# Antibody Fv mutations at a site on a molybdopterin synthase sulfur carrier subunit

A surface that mixes opposite charges with small nonpolar patches asks a binder to cover hydrocarbon without leaving charged groups buried and unpaired. This site on the molybdopterin synthase sulfur carrier subunit of Alphaproteobacteria poses that problem, with aspartates and arginines lying beside leucine, valine and proline.

Target sequence: MKLVYFASVREAIGLSSEEFDVPQDACTVGDLVVRISARSEDHARALHDLPRLRFALDQNMATADTPLLGAQELAIFPPVTGG

Starting Fv: VH: EVQLVESGGGLVQPGGSLRLSCAASGFTFRFSYMNWVRQAPGKGLEWVGEIKLKANSYTTHYAESVKGRFTISRDDSKNSLYLQMNSLKTEDTAVYYCARIDDTIENPFSSGWGFDPWGQGTTVTVSS VL: DIVMTQTPLSLSVTPGQPASISCKSSQSLLPEFGGTDLNWVLQKPGQSPQRLIYEVSKRDSGVPDRFSGSGSGTDFTLKISRVEAEDVGVYYCMQLVSLTTFGQGTKLEIK

Folding the sequences together gives this model.
Amino acid sequence: MKLVYFASVREAIGLSSEEFDVPQDACTVGDLVVRISARSEDHARALHDLPRLRFALDQNMATADTPLLGAQELAIFPPVTGG
Amino acid sequence: EVQLVESGGGLVQPGGSLRLSCAASGFTFRFSYMNWVRQAPGKGLEWVGEIKLKANSYTTHYAESVKGRFTISRDDSKNSLYLQMNSLKTEDTAVYYCARIDDTIENPFSSGWGFDPWGQGTTVTVSS
Amino acid sequence: DIVMTQTPLSLSVTPGQPASISCKSSQSLLPEFGGTDLNWVLQKPGQSPQRLIYEVSKRDSGVPDRFSGSGSGTDFTLKISRVEAEDVGVYYCMQLVSLTTFGQGTKLEIK
Repeated sequence: MKLVYFASVREAIGLSSEEFDVPQDACTVGDLVVRISARSEDHARALHDLPRLRFALDQNMATADTPLLGAQELAIFPPVTGG
Repeated sequence: EVQLVESGGGLVQPGGSLRLSCAASGFTFRFSYMNWVRQAPGKGLEWVGEIKLKANSYTTHYAESVKGRFTISRDDSKNSLYLQMNSLKTEDTAVYYCARIDDTIENPFSSGWGFDPWGQGTTVTVSS
Repeated sequence: DIVMTQTPLSLSVTPGQPASISCKSSQSLLPEFGGTDLNWVLQKPGQSPQRLIYEVSKRDSGVPDRFSGSGSGTDFTLKISRVEAEDVGVYYCMQLVSLTTFGQGTKLEIK
């Protein structure tokens, strides 16, 4: 799965995107994000506030509860945008 | 409907112990930070502490007034939050509320970080 | 700990008149990113607290537009343009920037 990072999440991780092998036991977006956060200290810091994060799964708005269902891309970003 | 229901309050002597429970429903409990807040009779609201997620190793933080005496825990399989209160003092007499950190806003460009909902509260009385 | 100080602690208002509550923090609540996590909470008589305002100025769902929040840094204000009988209760400001702390509360009564 391709992971795409925006805004402060991108800045904290230091990457705009990366490939991630989805674990077989990760069923939802939230489960996957927990596994991504374990990748490094920068990932952990960027993703530790799961309730603050926003998601899009294959360009559709998603929540931590959204089933992955073989999706190819997950976007992760904060709720605040420039006005 | 998102609901939080506290239980386990009662009368206890100084130095005693009591365990409060908070039953959660209507939301994905394992993805929500949880908090305890108390209110002494005729007084204002006082934050007691927080517990984070399994992904955060269930990290907890406490108000200085309760640190070392109170322990917050959670059981995500039972959608339940707990407050273990040890070495109770008369100053701990209060209504105890559980509260969820909510950022569930309909608009992905807004932030709603705060306590929503609050439970109905459970009363703890510490007296001789 | 960030100390939150509310003024006044008690307010008695004639229905239809405006009300204003001040909240001051001991430290700046400006974050590095995003908005300031300053909330206003209302506890009506005999009820649990309920969120009224979040992110300084944003009304929670179902909150009438006569409620408005403003401020930045250390100084915050809740205003009610026209007080109604249903507005009675205790108003708390609270910060979630560094752990969580509440103001002392402001009791609003109808005169």

Binder residues are marked VH or VL and numbered sequentially along each chain. All structures and outcomes here come from computation, with no laboratory measurement behind them.

## CDR-H1 and the other contact loops

The first mutant carries VH p.Tyr33Lys, replacing a tyrosine that hydrogen-bonds to target Asp49 and rests against target Pro51. The prediction is that this leaves the Fv binding far less tightly than the starting design. No reliable bound arrangement emerges, but a flexible, charged chain is plausibly a poor substitute for a ring against proline.

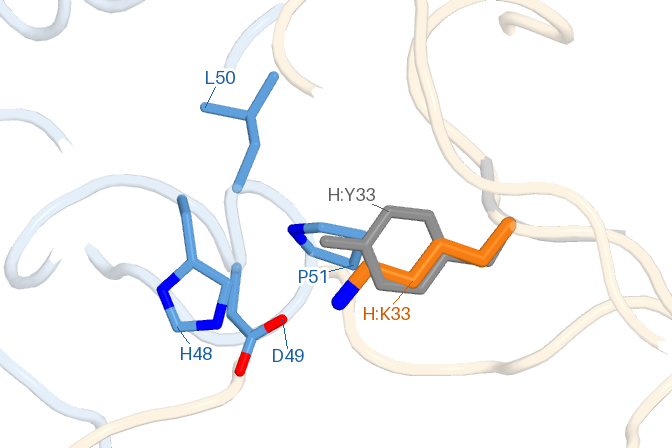
VH p.Tyr33Lys is overlaid on the earlier pose, with the old side chain gray, the new one orange, and target His48, Asp49, Leu50 and Pro51 blue. These views use one predicted model apiece and draw its polar contacts as dashes; the text goes by what most predictions agree on, which may be fewer bonds.

VH p.Leu53Asp and VH p.Ser110Phe come together; the leucine contacts target Leu50, and the serine makes a backbone hydrogen bond to target Arg54. In the model, the pair renders the Fv much less sticky toward the target. The complex cannot be placed with confidence. Charge beside a nonpolar patch or added bulk in CDR-H3 could each be responsible.

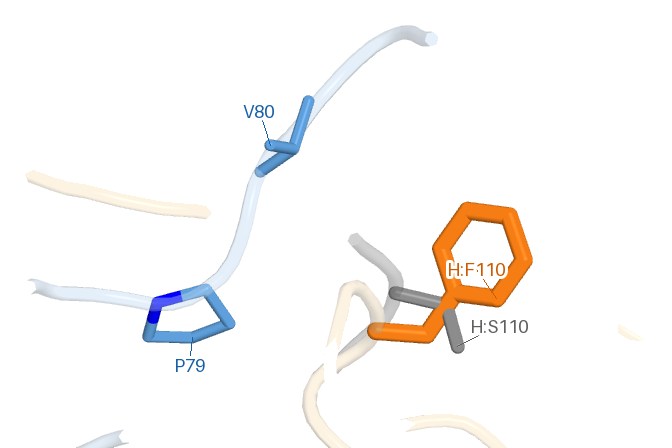
VH p.Ser110Phe is shown with target Pro79 and Val80.

VH p.Tyr33Trp enlarges the ring that meets target Asp49 and Pro51. The expected effect is that binding gets much weaker. The new contacts are uncertain, but aromatic character alone appears insufficient, perhaps because the indole is too large.

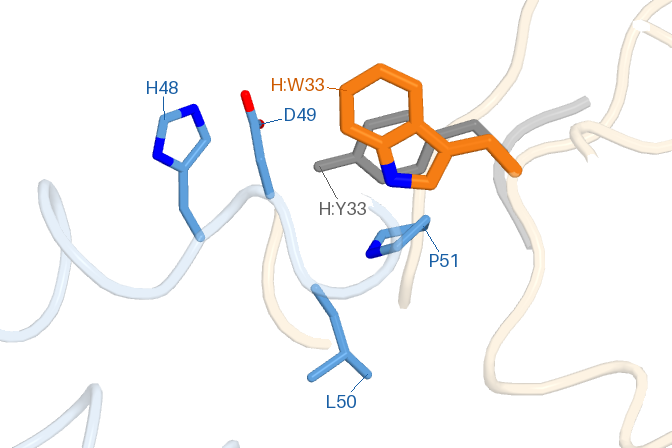
VH p.Tyr33Trp is shown with target His48 through Pro51.

The next mutant combines VH p.Phe31Glu with VL p.Asp37Met. The phenylalanine lies against target Gly30, Leu50, Ala64 and Asp65, while the aspartate forms a salt bridge with target Arg52. These mutations are predicted to leave the Fv binding far less tightly. No dependable pose results. Placing a carboxylate near target aspartates and removing a salt bridge may both be costly.

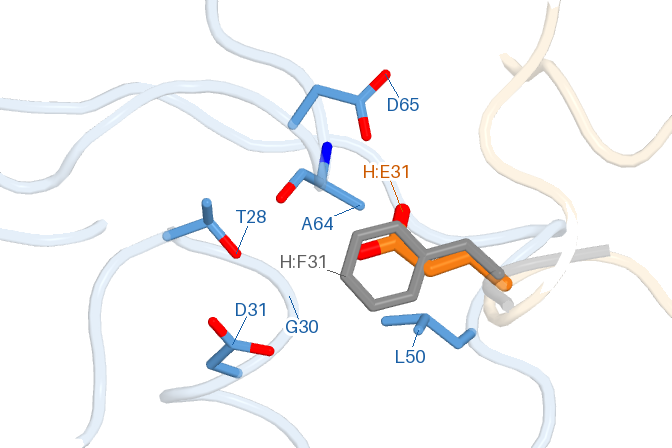
VH p.Phe31Glu is overlaid on the earlier pose beside target Gly30, Asp31, Leu50, Ala64 and Asp65.

VH p.Phe31Leu alters the same phenylalanine, this time with VH p.Phe109Tyr, at a residue that only grazes target Val80 and Thr81. As modelled, the pair makes the Fv much less sticky. Its placement is again uncertain. Leucine may cover the patch less well than a flat ring, although the added hydroxyl could also be at fault.

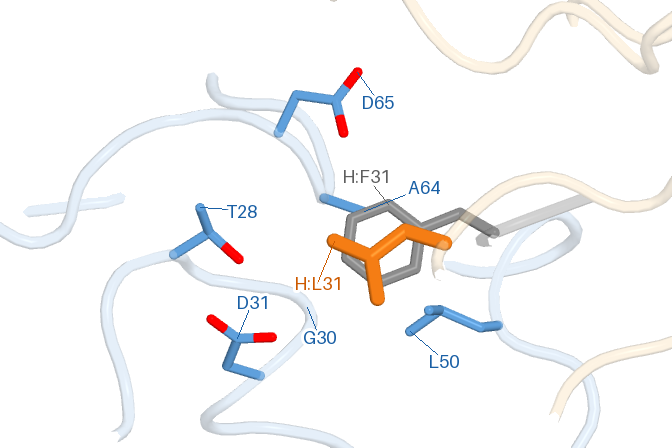
VH p.Phe31Leu is shown with target Gly30, Asp31, Leu50, Ala64 and Asp65.

VH p.Tyr33Leu puts a branched aliphatic group where tyrosine meets target Asp49 and Pro51. The computed effect is much weaker binding, so the starting Fv remains the best design so far. There is no trustworthy pose to inspect, but the lysine, tryptophan and leucine results together suggest that shape matters here more than hydrophobicity alone.

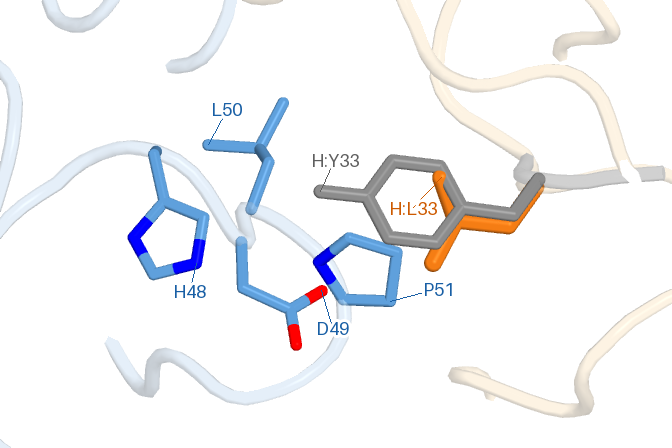
VH p.Tyr33Leu is shown with target His48 through Pro51.

## CDR-L1 and CDR-H3

VH p.Ile105Glu and VL p.Phe33Tyr change residues that have no persistent target contact. The pair is predicted to leave the Fv binding far more tightly, and both mutations are carried forward. The glutamate makes no steady contact, and the tyrosine just brushes target Thr81. Elsewhere, VH Phe31 gains packing against target Asp31, VH Leu53 reaches target Pro51, and VH Asn56 gains a hydrogen bond to target His48. VH Thr28 and Phe31 lose their packing against target Asp65. The interface may have resettled, but these contacts do not readily explain so large a gain, and neither mutation can be credited alone.

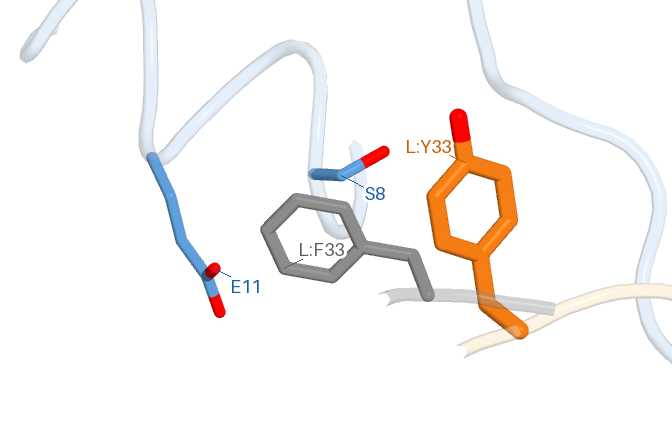
VL p.Phe33Tyr is shown with target Ser8 and Glu11.

VL p.Pro31Asn replaces a proline with no lasting target contact. In the model, it renders the Fv stickier, and this mutant becomes the best design so far. The asparagine only skims target Arg52, but VL Tyr33 now lies against that arginine, while the recently gained bond from VH Asn56 to target His48 disappears. Releasing proline's backbone constraint may let the loop position its tyrosine better.

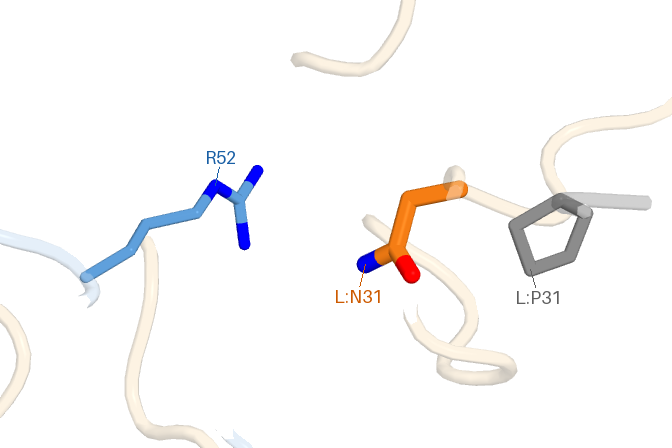
VL p.Pro31Asn is shown with target Arg52.

VH p.Pro108Ile is paired with VL p.Tyr33Arg. The proline contacts target Met61 and Phe77 and shares a main-chain hydrogen bond with target Val80; the tyrosine rests on target Arg52, Pro78 and Pro79. The expected effect is much weaker binding, and neither mutation is kept. Isoleucine preserves the proline's contacts, whereas the new arginine sits close to target Arg52. Repulsion and lost ring packing are the likelier causes, though the mutations are not tested separately.

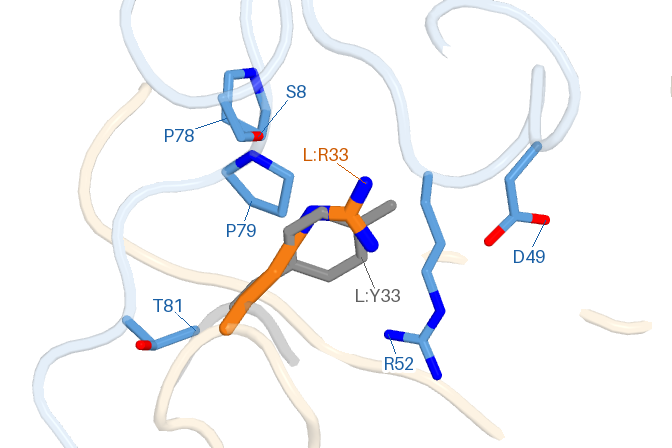
VL p.Tyr33Arg is shown with target Asp49, Arg52, Pro78, Pro79 and Thr81.

VH p.Glu105Tyr replaces a glutamate that, in the best design so far, lightly touches target Arg54. It is predicted to leave the Fv binding about as tightly and is not retained. The tyrosine lies against target Arg54 and Met61 and hydrogen-bonds to the backbone of target Phe55 and Ala62. These additions may only repay the cost of removing water from polar groups.

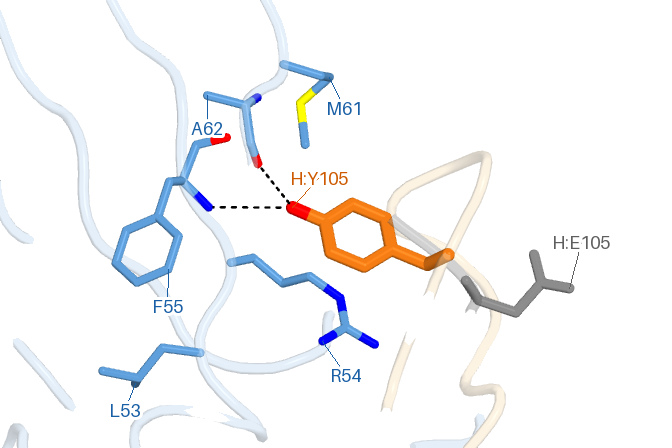
VH p.Glu105Tyr is shown with target Arg54, Phe55, Met61 and Ala62.

## CDR-H2, CDR-L1 and CDR-H1

VH p.Ala55Leu enlarges a residue that meets target Val34 in the starting complex but by now has no steady contact. As modelled, it makes the Fv stickier, and it is carried forward. The leucine nestles against target Val34, His48 and Leu50, and VL Tyr33 gains a backbone hydrogen bond to target Thr81. The longer side chain probably covers nonpolar surface that alanine leaves open.

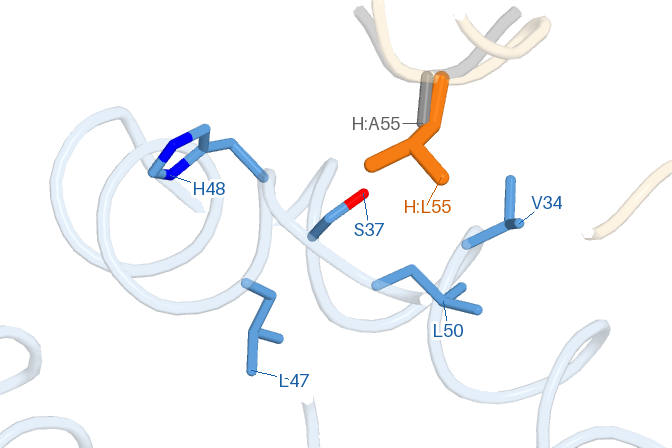
VH p.Ala55Leu is shown with target Val34, Ser37, Leu47, His48 and Leu50.

VL p.Gly34Pro changes a glycine in marginal contact with target Thr81. Computed binding gets neither appreciably stronger nor weaker, so glycine stays. The proline meets target Pro79 and Val80, and hydrogen bonds form from VH Ser111 to target Arg52 and from VL Tyr33 to target Asp49. However, VH Pro108 leaves target Met61, and VL Tyr33 loses its hold on target Pro78 and Thr81. Gains and losses appear to cancel.

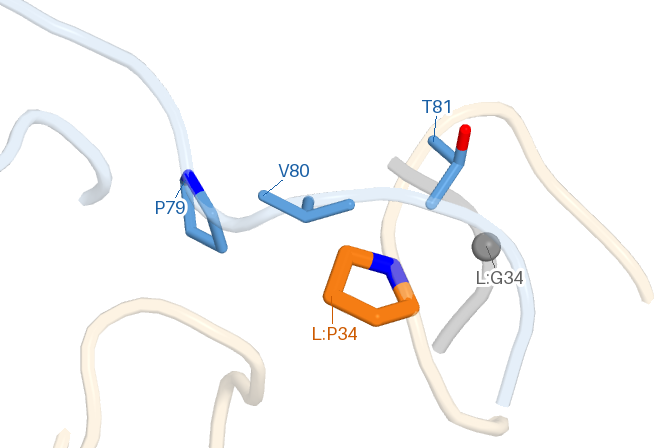
VL p.Gly34Pro is shown with target Pro79, Val80 and Thr81.

VH p.Tyr33Phe removes the hydroxyl that bonds to target Asp49 from the ring beside target Pro51. The prediction is that the Fv binds about as tightly, and tyrosine is retained. Phenylalanine keeps the Pro51 contact without the hydrogen bond, while VH Leu55 loses its packing against target His48. Although the earlier mutants at this position use the starting background, the series suggests that the six-membered ring matters more than its hydroxyl.

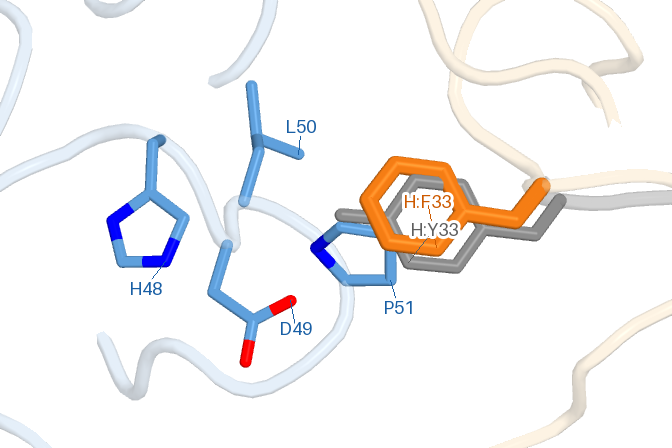
VH p.Tyr33Phe is shown with target His48 through Pro51.

## Acidic positions in CDR-H3 and CDR-L2

VH p.Asp103Leu replaces the aspartate that forms a salt bridge with target Arg54. In the model, it renders the Fv less sticky, and it is set aside. The leucine contacts target Pro51, but this packing apparently cannot make up for the lost charge pair.

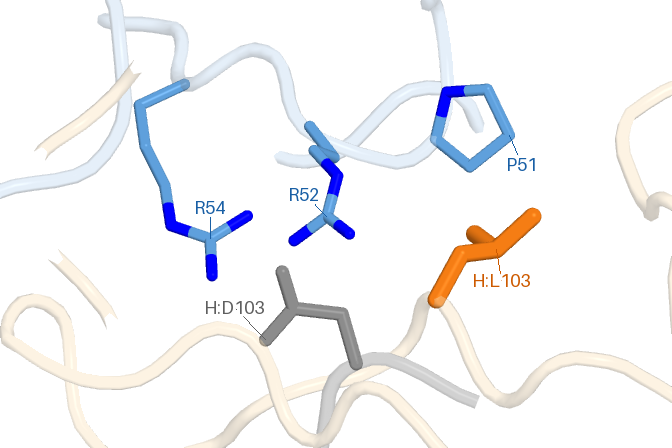
VH p.Asp103Leu is shown with target Pro51, Arg52 and Arg54.

VL p.Glu55Arg reverses the charge of a residue that grazes target Thr81. The expected effect is essentially unchanged binding, and glutamate stays. The arginine only brushes target Gly83, suggesting a position too peripheral for charge to matter much.

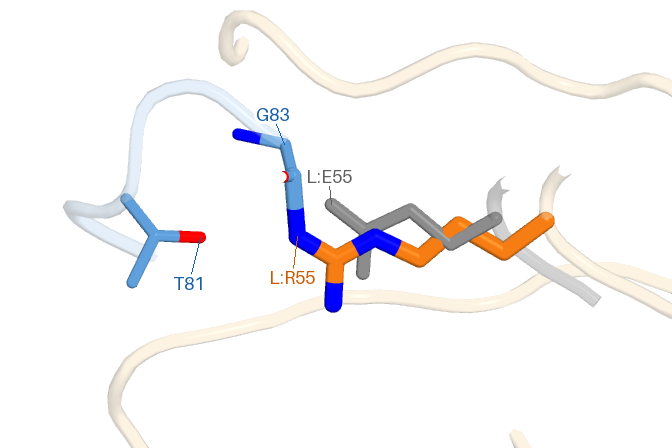
VL p.Glu55Arg is shown with target Thr81 and Gly83.

VH p.Glu105Phe replaces a glutamate that now has no persistent target contact. It is predicted to leave the Fv binding about as tightly and is not adopted. The ring lies against target Arg54, while VL Tyr33 loses its backbone hydrogen bond to target Thr81. As with tyrosine here, the added contact seems to be offset by other costs.

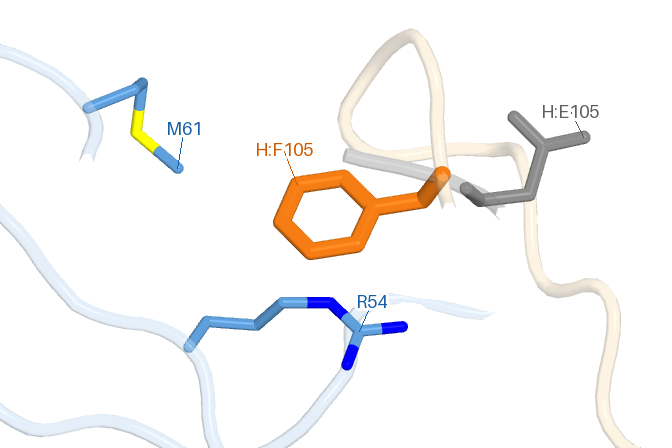
VH p.Glu105Phe is shown with target Arg54 and Met61.

## The whole interface

The best design overall is the VH p.Ala55Leu mutant, which also carries VH p.Ile105Glu, VL p.Pro31Asn and VL p.Phe33Tyr. It is predicted to bind far more tightly than the starting Fv, through a confidently modelled interface.

Final Fv: VH: EVQLVESGGGLVQPGGSLRLSCAASGFTFRFSYMNWVRQAPGKGLEWVGEIKLKLNSYTTHYAESVKGRFTISRDDSKNSLYLQMNSLKTEDTAVYYCARIDDTEENPFSSGWGFDPWGQGTTVTVSS VL: DIVMTQTPLSLSVTPGQPASISCKSSQSLLNEYGGTDLNWVLQKPGQSPQRLIYEVSKRDSGVPDRFSGSGSGTDFTLKISRVEAEDVGVYYCMQLVSLTTFGQGTKLEIK

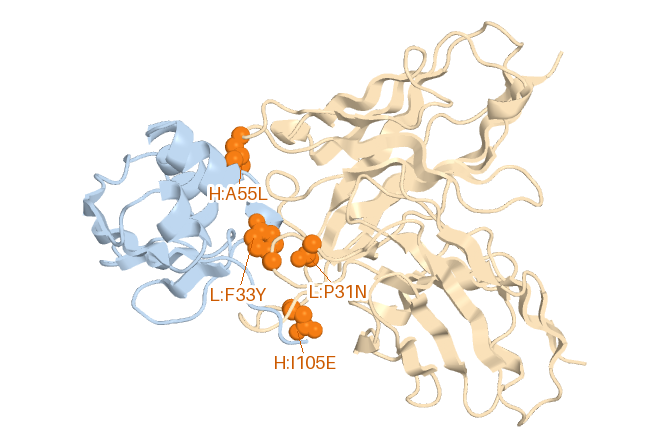
The final complex is shown with the target pale blue, the Fv pale orange, and side chains that differ from the start as orange spheres.

The predictions favor closely fitted nonpolar groups around target Leu50 and Pro51: tyrosine or phenylalanine at VH 33, and leucine at VH 55 reaching target Val34. They also support phenylalanine at VH 31 and leucine at VH 53, although that evidence comes from double mutants. In CDR-L1, they favor asparagine over proline at VL 31 and, again from paired mutations, tyrosine at VL 33 against target Arg52, Pro78 and Pro79.

Complementary charges surround this packing. VH Asp103 pairs with target Arg54, VL Asp37 with target Arg52, and VH Arg30 with target Asp31; only the first is tested alone. The predictions argue against removing that aspartate and against lysine, leucine or tryptophan at VH 33. Less directly, they disfavor acids at VH 31 or VH 53 and a positive charge beside target Arg52. Extra contacts from VH 105 or VL 34 bring no clear gain in predicted binding.